# Mutations in a minibinder against ribosomal protein bS20

The target was small ribosomal subunit protein bS20 from the Terrabacteria group.

Target sequence: MTSKKSAQKAARVSQRKAQRNKSIHSSVKTAVTKARKLILQNDLDAAQEAVKQAVKALDKAAQKGVIHPNNAARRKSRLMKRLNQTLAASQRQEE

Starting binder sequence: SAEERAHIATFRAVMAEADQPGDTTSPPGRDRVENRLVDGAVALRSLHDDIKRMIRRLPPGSPEAQRGERLARAVAHQFERLKRRVIALLDQ

Here is the predicted structure of the unmutated complex.
């Protein structure tokens, strides 16, 4: 009954990969969520650091094959655009 | 004024886009709605700053300044509403 034993091994491997992928997805969600909240709170220094960490998380997830590279690039670009808009608005207020 | 009218038009356009209905029952749908709300909130914050800058150039207490302050308060109210909606979606 070697096919039953092979099926049990394949199920364990699939479960461990799913757990790793879920952890990476959760790490990305946490980092992106933090960056979005800090941007909305206008905490400029914290937002810059949080966006940096979100970019790292997105790049890692793309490198590991958990998300598509195009998905990672789009999400990074959107975060950077929002951060830059917030920074530019803060500089205009000092005029 | 032309500047006041432009701010009102921007406010209406931002709210029309932000208030569009969307699917929040699936992860991709929630992400799309969340992104639209964040875009709206960032736009409203920038608009609020522009309105306050306009008010500073007006005579204190003038009718124009008072209208500007009312517009700024309406924009601030909607910003807080969109911010709460974003946080609610993020906490799902």
């Amino acid at each position: 009954m070697t096919s039953k034993k092979s099926a049990q091994k394949a199920a364990r491997v699939s479960q461990r990969k799913a757990q790793r992928n879920k952890s990476i997805h959760s790490s990305v969600k946490t980092a992106v969520t933090k960056a979005r909240k800090l941007i909305l709170q206008n905490d400029l220094d914290a937002a810059q650091e949080a966006v940096k960490q979100a970019v790292k998380a997105l790049d890692k997830a793309a490198q590991k094959g958990v998300i598509h590279p195009n998905n990672a690039a789009r999400r990074k670009s959107r975060l950077m655009k929002r951060l830059n808009q917030t920074l530019a608005a803060s500089q205009r207020q000092e005029e | 004024s032309a500047e006041e009218r432009a701010h009102i038009a921007t406010f209406r356009a931002v709210m029309a886009e932000a208030d569009q209905p969307g699917d929040t029952t699936s992860p991709p749908g929630r992400d799309r709605v969340e992104n639209r709300l964040v875009d709206g909130a960032v736009a409203l914050r920038s608009l609020h700053d522009d309105i306050k800058r306009m008010i500073r150039r007006l005579p204190p207490g003038s009718p124009e300044a008072q209208r500007g302050e009312r517009l700024a308060r309406a924009v601030a109210h909607q910003f807080e509403r969109l911010k709460r909606r974003v946080i609610a979606l993020l906490d799902q």

Every structure described here, like every gain, loss or neutral effect, is a computational estimate rather than a measurement.

## Arg45 to Glu and Phe79 to Asp

Following Arg45 to Glu in binder helix 2 and Phe79 to Asp in helix 3, predicted binding was weaker than for the starting design. Neither binder could be placed reliably on the target, so contacts could not explain the drop.

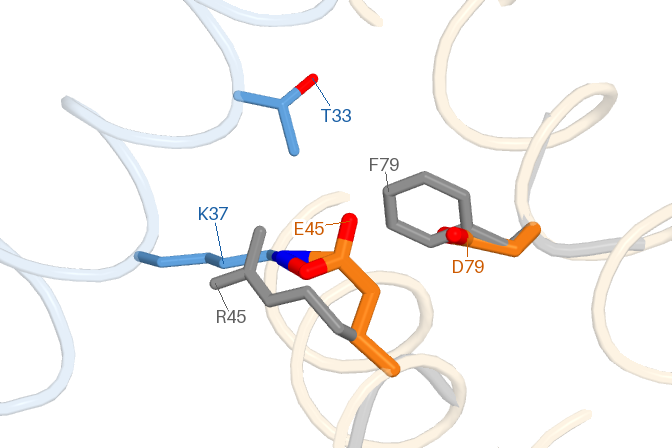
Arg45 to Glu and Phe79 to Asp with target Thr33 and Lys37, the old binder overlaid on the new pose (old side chains gray, new orange, target residues blue). Throughout, dashed lines are the polar contacts of just the one model drawn; some don't hold up in repeat predictions, and the text doesn't count them.

## Asn35 to Gln and Asp49 to Asn

Against the starting design, Asn35 to Gln with Asp49 to Asn was predicted to be about equivalent. On helix 2, Gln35 only grazed target Arg78 and Arg82, and Asn49 grazed target Ala89. Neither mutation was kept.

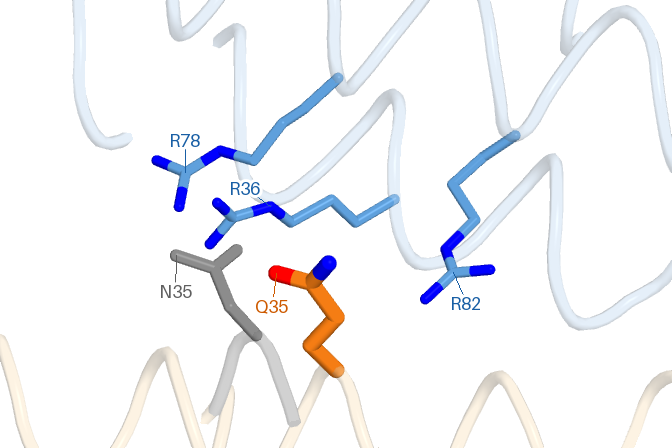
Asn35 to Gln with target Arg36, Arg78 and Arg82.

## Arg45 to Tyr and Leu90 to Ser

The mutant with Arg45 to Tyr and Leu90 to Ser was expected to bind more weakly than the start. It gave up a positive charge on helix 2 and a hydrophobic side chain on helix 3, but had no dependable pose to interpret.

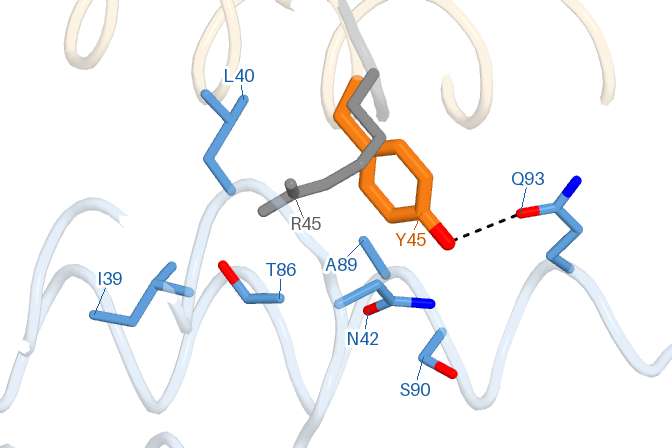
Arg45 to Tyr with target Ile39, Leu40, Asn42 and Thr86.

## Asp31 to Trp and Arg45 to Tyr

After Asp31 to Trp and Arg45 to Tyr, modelled binding fell below that of the start. Bulky aromatics replaced charged residues on helix 2, and the binder's placement remained uncertain.

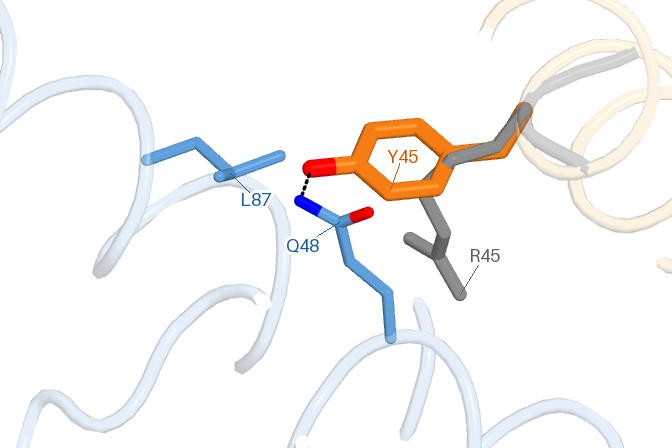
Arg45 to Tyr with target Gln48 and Leu87, the old binder overlaid on the new pose.

## Asn35 to Glu and Leu90 to Met

Compared with the start, Asn35 to Glu plus Leu90 to Met was predicted to be far better, and it became the best design so far.

The complex now had a well-defined pose. Binder Glu35 formed salt bridges with target Arg36, Arg74 and Arg78, while binder Met90 rested against target Thr33, Arg36 and Lys37. A carboxylate suits an arginine cluster, and flexible methionine can fit along the aliphatic stems of basic side chains. Either could have helped, and this pair alone could not divide the credit.

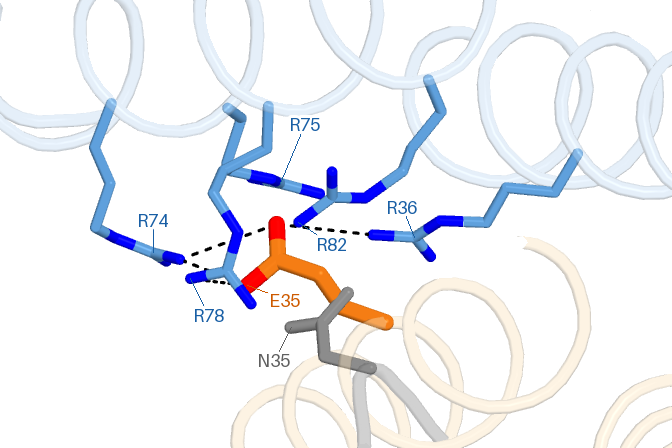
Asn35 to Glu with target Arg36, Arg74, Arg75, Arg78 and Arg82.

## Glu35 to Gln

The Glu35 to Gln mutant was computed to bind far more weakly than the best design so far. Glutamine still lay against target Arg36 and Arg78 and hydrogen-bonded to Arg36, but the salt bridges were gone. Since the two side chains are nearly the same shape, charge was probably what mattered in this background.

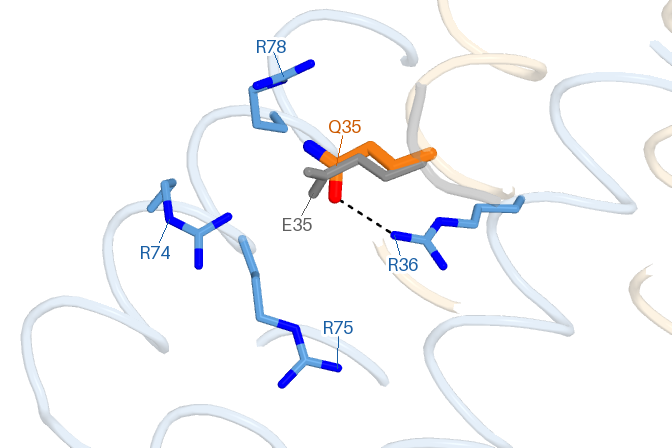
Glu35 to Gln with target Arg36, Arg74, Arg75 and Arg78.

## Asp31 to Lys

Following Asp31 to Lys, predicted binding dropped sharply. Binder Asp31 had formed salt bridges with target Arg36 and Arg75, and with lysine there was no longer a reliable pose. Reversing the charge likely turned attraction to those arginines into repulsion.

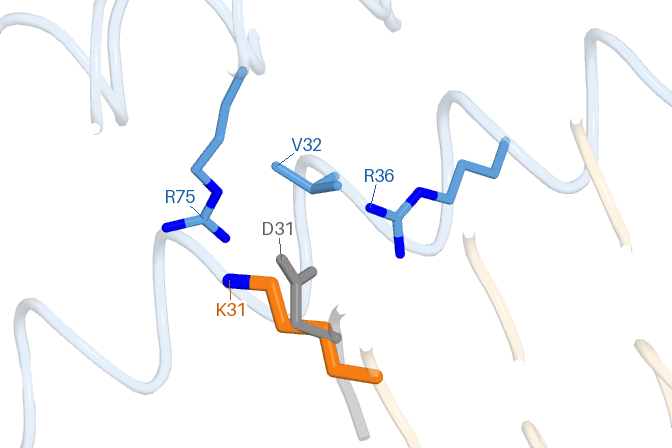
Asp31 to Lys with target Val32, Arg36 and Arg75.

## Asp39 to Glu and Phe79 to Arg

Against the best design so far, Asp39 to Glu with Phe79 to Arg was predicted to be far worse. Asp39, on binder helix 2, had paired with target Arg78 and Arg82, whereas Phe79 only brushed target Leu40. The mutant could not be placed with confidence. The longer acid may have fitted poorly, or the added arginine may have been unwelcome near such a basic target.

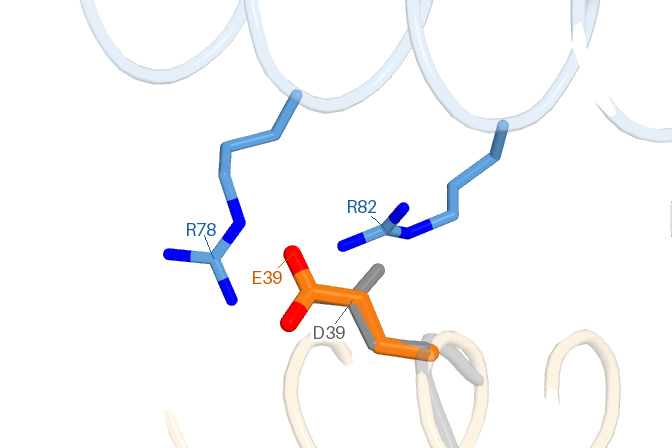
Asp39 to Glu with target Arg78 and Arg82, the mutant overlaid on the earlier pose.

## Arg45 to Leu and Phe79 to Lys

The mutant with Arg45 to Leu and Phe79 to Lys was expected to bind much more weakly. Binder Arg45 had hydrogen-bonded to target Thr86 and the backbone of Ile39 and Leu40, and leaned on target Asn42. A leucine side chain cannot make those bonds, and lysine put a charge where Phe79 had skimmed target Leu40. With no trustworthy pose, the cause stayed unresolved.

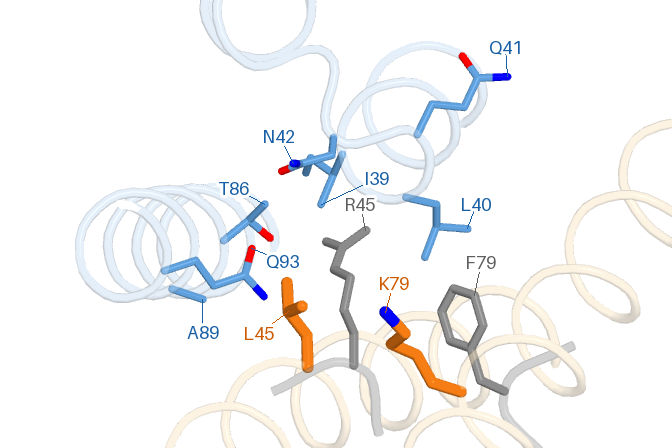
Arg45 to Leu and Phe79 to Lys with target Ile39, Leu40, Asn42 and Thr86.

## Glu34 to Leu

After Glu34 to Leu in helix 2, modelled binding was severely impaired. Glutamate had hydrogen-bonded to target Thr33 and formed a salt bridge with target Arg36, which leucine hardly reached. Binder Glu35 and Met90 also lost packing against that arginine, and binder Arg30 came near the like-charged target Lys29. The cost therefore seemed to extend beyond the mutated residue.

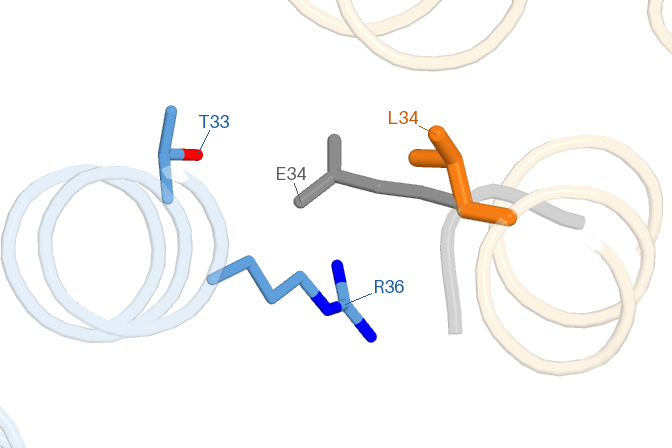
Glu34 to Leu with target Thr33 and Arg36.

## Glu34 to Thr and Glu35 to Ala

Relative to the best design so far, Glu34 to Thr with Glu35 to Ala came out far worse in the prediction. Thr34 still touched target Arg36 and Ala35 touched target Arg78, but both positions lost their salt bridges. Packing by these small side chains apparently could not replace both acids.

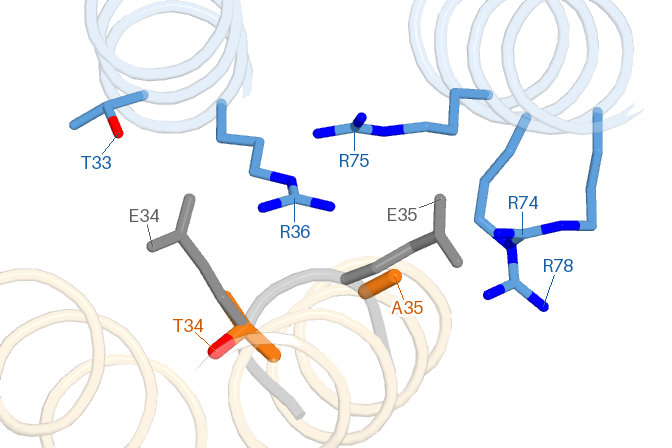
Glu34 to Thr and Glu35 to Ala with target Thr33, Arg36, Arg74, Arg75 and Arg78.

## Asp49 to Val

The Asp49 to Val mutant was predicted to bind more strongly and became the best design so far. It traded a hydrogen bond to target Gln93 for packing against target Arg92 and Gln93. Elsewhere, binder Val42 settled against target Gln85, binder Arg32 met target Arg74, and binder Arg53 hydrogen-bonded to the backbone of target Arg92. A compact nonpolar residue may have helped helix 2 seat along the target's C-terminal helix.

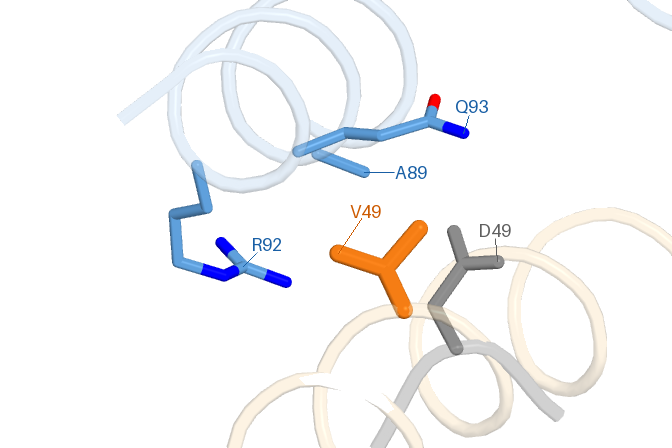
Asp49 to Val with target Ala89, Arg92 and Gln93.

## Arg45 to Ser

Following Arg45 to Ser, predicted binding was essentially unchanged, and arginine stayed. Serine made no lasting contact, giving up the hydrogen bonds to target Ile39, Leu40 and Thr86. That network looked important but appeared dispensable here, which cast some suspicion on the partner mutations in the earlier Arg45 mutants.

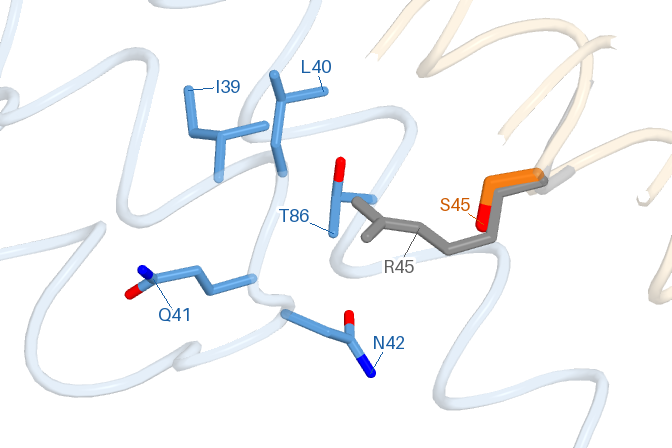
Arg45 to Ser with target Ile39, Leu40, Asn42 and Thr86.

## Arg53 to Leu

Against the best design so far, Arg53 to Leu in helix 2 was computed to be about equivalent and was not kept. Leucine preserved packing against target Arg92 but lost the hydrogen bond to its backbone. Binder Val49 also lost its packing there, and binder Arg56 its bond to the backbone of target Glu95. These contacts seemed to add little on balance.

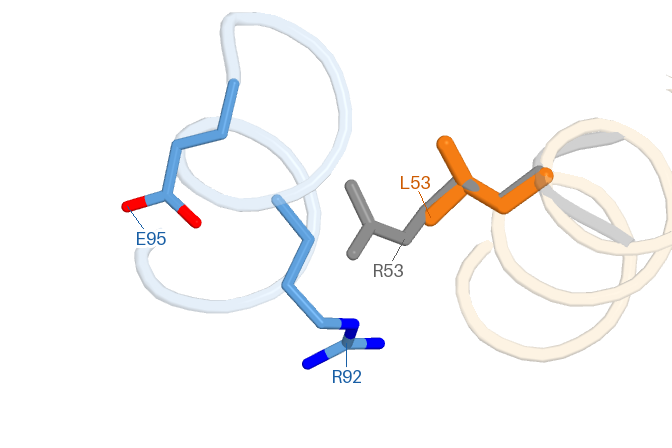
Arg53 to Leu with target Arg92 and Glu95.

## Glu35 to Tyr and Val42 to Glu

The mutant with Glu35 to Tyr and Val42 to Glu was expected to bind far more weakly. Tyrosine removed the charge facing target Arg36, Arg74 and Arg78, while glutamate replaced a helix 2 valine nestled against target Arg82 and Gln85. Either change could have been responsible, and no reliable pose remained.

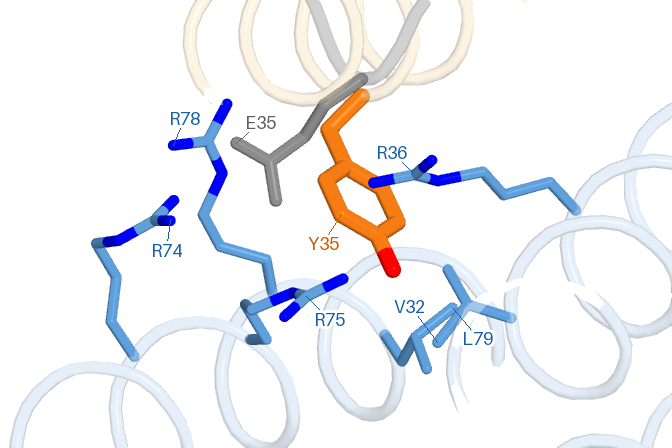
Glu35 to Tyr with target Arg36, Arg74, Arg75 and Arg78, the mutant overlaid on the earlier pose.

## Val42 to Ser and Arg53 to Ala

After Val42 to Ser and Arg53 to Ala, modelled binding fell steeply. Serine made only glancing contact with target Ile39, Arg82, Gln85 and Thr86, and alanine no longer held target Arg92. Since leucine had been tolerated at binder position 53, lost side-chain packing at one or both sites was a likelier cause than lost charge.

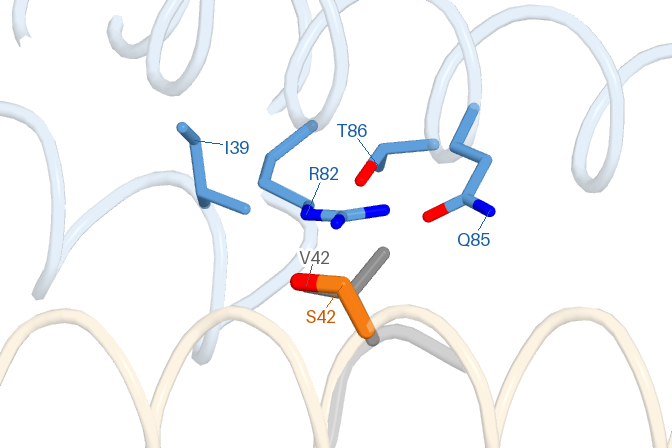
Val42 to Ser with target Ile39, Arg82, Gln85 and Thr86.

## Asp31 to Glu and Glu34 to Ile

Compared with the best design so far, Asp31 to Glu plus Glu34 to Ile was predicted to be better, and both were carried forward. Glu31 kept the salt bridge to target Arg36 but not Arg75. Ile34 lay against target Arg36, giving up salt bridges to it and to target Lys29.

Nearby, binder Glu35 exchanged target Arg74 for a salt bridge and backbone hydrogen bond with target Arg82, which binder Val38 now contacted too. Binder Arg32 also left the like-charged target Arg74. This rearrangement may explain the gain. Why isoleucine was accepted where leucine had been costly remained open, since side-chain shape, Glu31 and Val49 all differed.

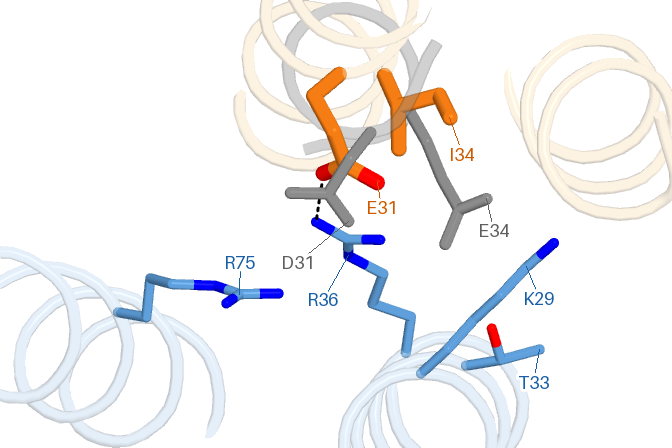
Asp31 to Glu and Glu34 to Ile with target Lys29, Thr33, Arg36 and Arg75.

## Glu35 to Asn and Phe79 to His

The mutant with Glu35 to Asn and Phe79 to His was predicted to bind about as well as the best design so far, and was not kept. In place of salt bridges, Asn35 hydrogen-bonded to target Arg36 and Arg82 and rested on target Arg78. His79 lost the faint contact with target Leu40. In this background, neutral hydrogen bonds seemed able to stand in for the charge.

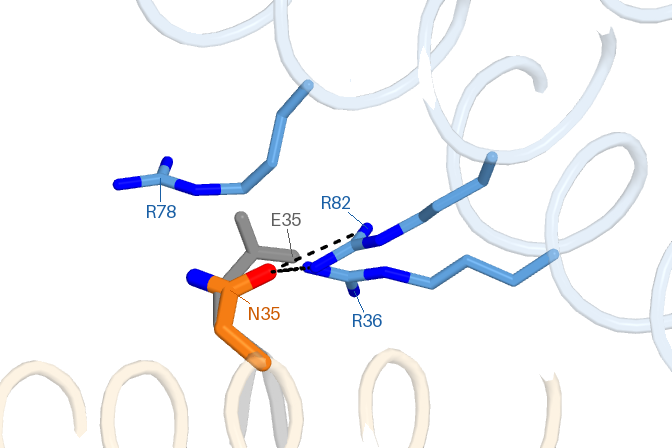
Glu35 to Asn with target Arg36, Arg78 and Arg82.

## His7 to Gln and Glu35 to Asn

Following His7 to Gln and Glu35 to Asn, computed binding stayed about level, and neither was adopted. Position 7, on binder helix 1, had no persistent target contact with either residue. Asn35 repeated its hydrogen bonds to target Arg36 and Arg82, supporting the inference that asparagine itself was tolerated.

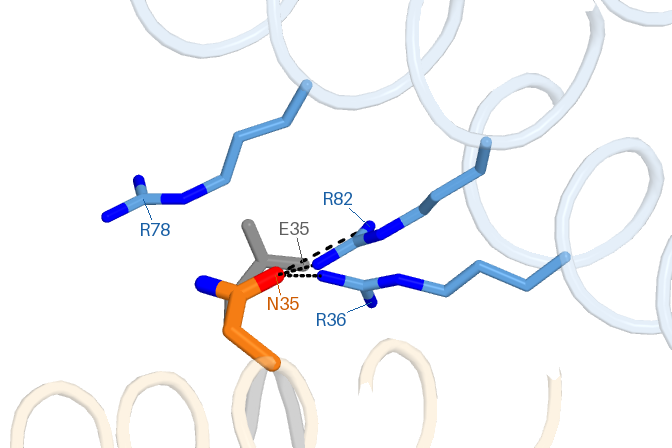
Glu35 to Asn with target Arg36, Arg78 and Arg82.

## The final design and what bS20 wants from a binder

The best design overall carried Asp31 to Glu, Glu34 to Ile, Asn35 to Glu, Asp49 to Val and Leu90 to Met. It had a confidently modelled interface and was predicted to bind far better than the start.

Final binder sequence: SAEERAHIATFRAVMAEADQPGDTTSPPGRERVIERLVDGAVALRSLHVDIKRMIRRLPPGSPEAQRGERLARAVAHQFERLKRRVIALMDQ

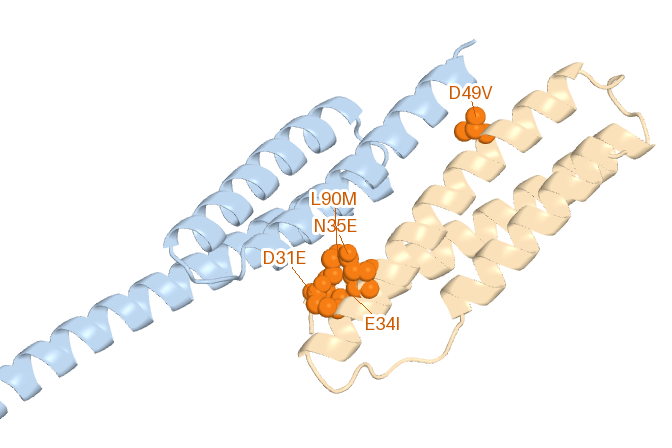
The final complex, with the target pale blue, the binder pale orange and side chains that differ from the start as orange spheres.

The predictions favored acids on helix 2 facing the target's arginines. Binder Glu31 paired with target Arg36, Glu35 with target Arg36, Arg78 and Arg82, and Asp39 with target Arg82. Either acid served at position 31. Position 35 did well with glutamate, and also accepted asparagine in the final background.

They also favored nonpolar side chains along the target's long polar ones: binder Ile34 and Val38 against target Arg36, Val42 against target Arg82 and Gln85, and Val49 against target Arg92 and Gln93. From helix 3, Met90 covered target Thr33, Arg36 and Lys37. Of these, only Val49 had its benefit isolated. Binder positions 45 and 53 had some freedom, accepting serine and leucine respectively.

The clearest things to avoid, by these predictions, were lysine at binder position 31, glutamine in place of Glu35, and leucine at 34 alongside Asp31. Polar residues at 42, charged residues at 79, a longer acid at 39 and removal of the acids at both 34 and 35 also fared poorly, although that evidence came only from double mutants.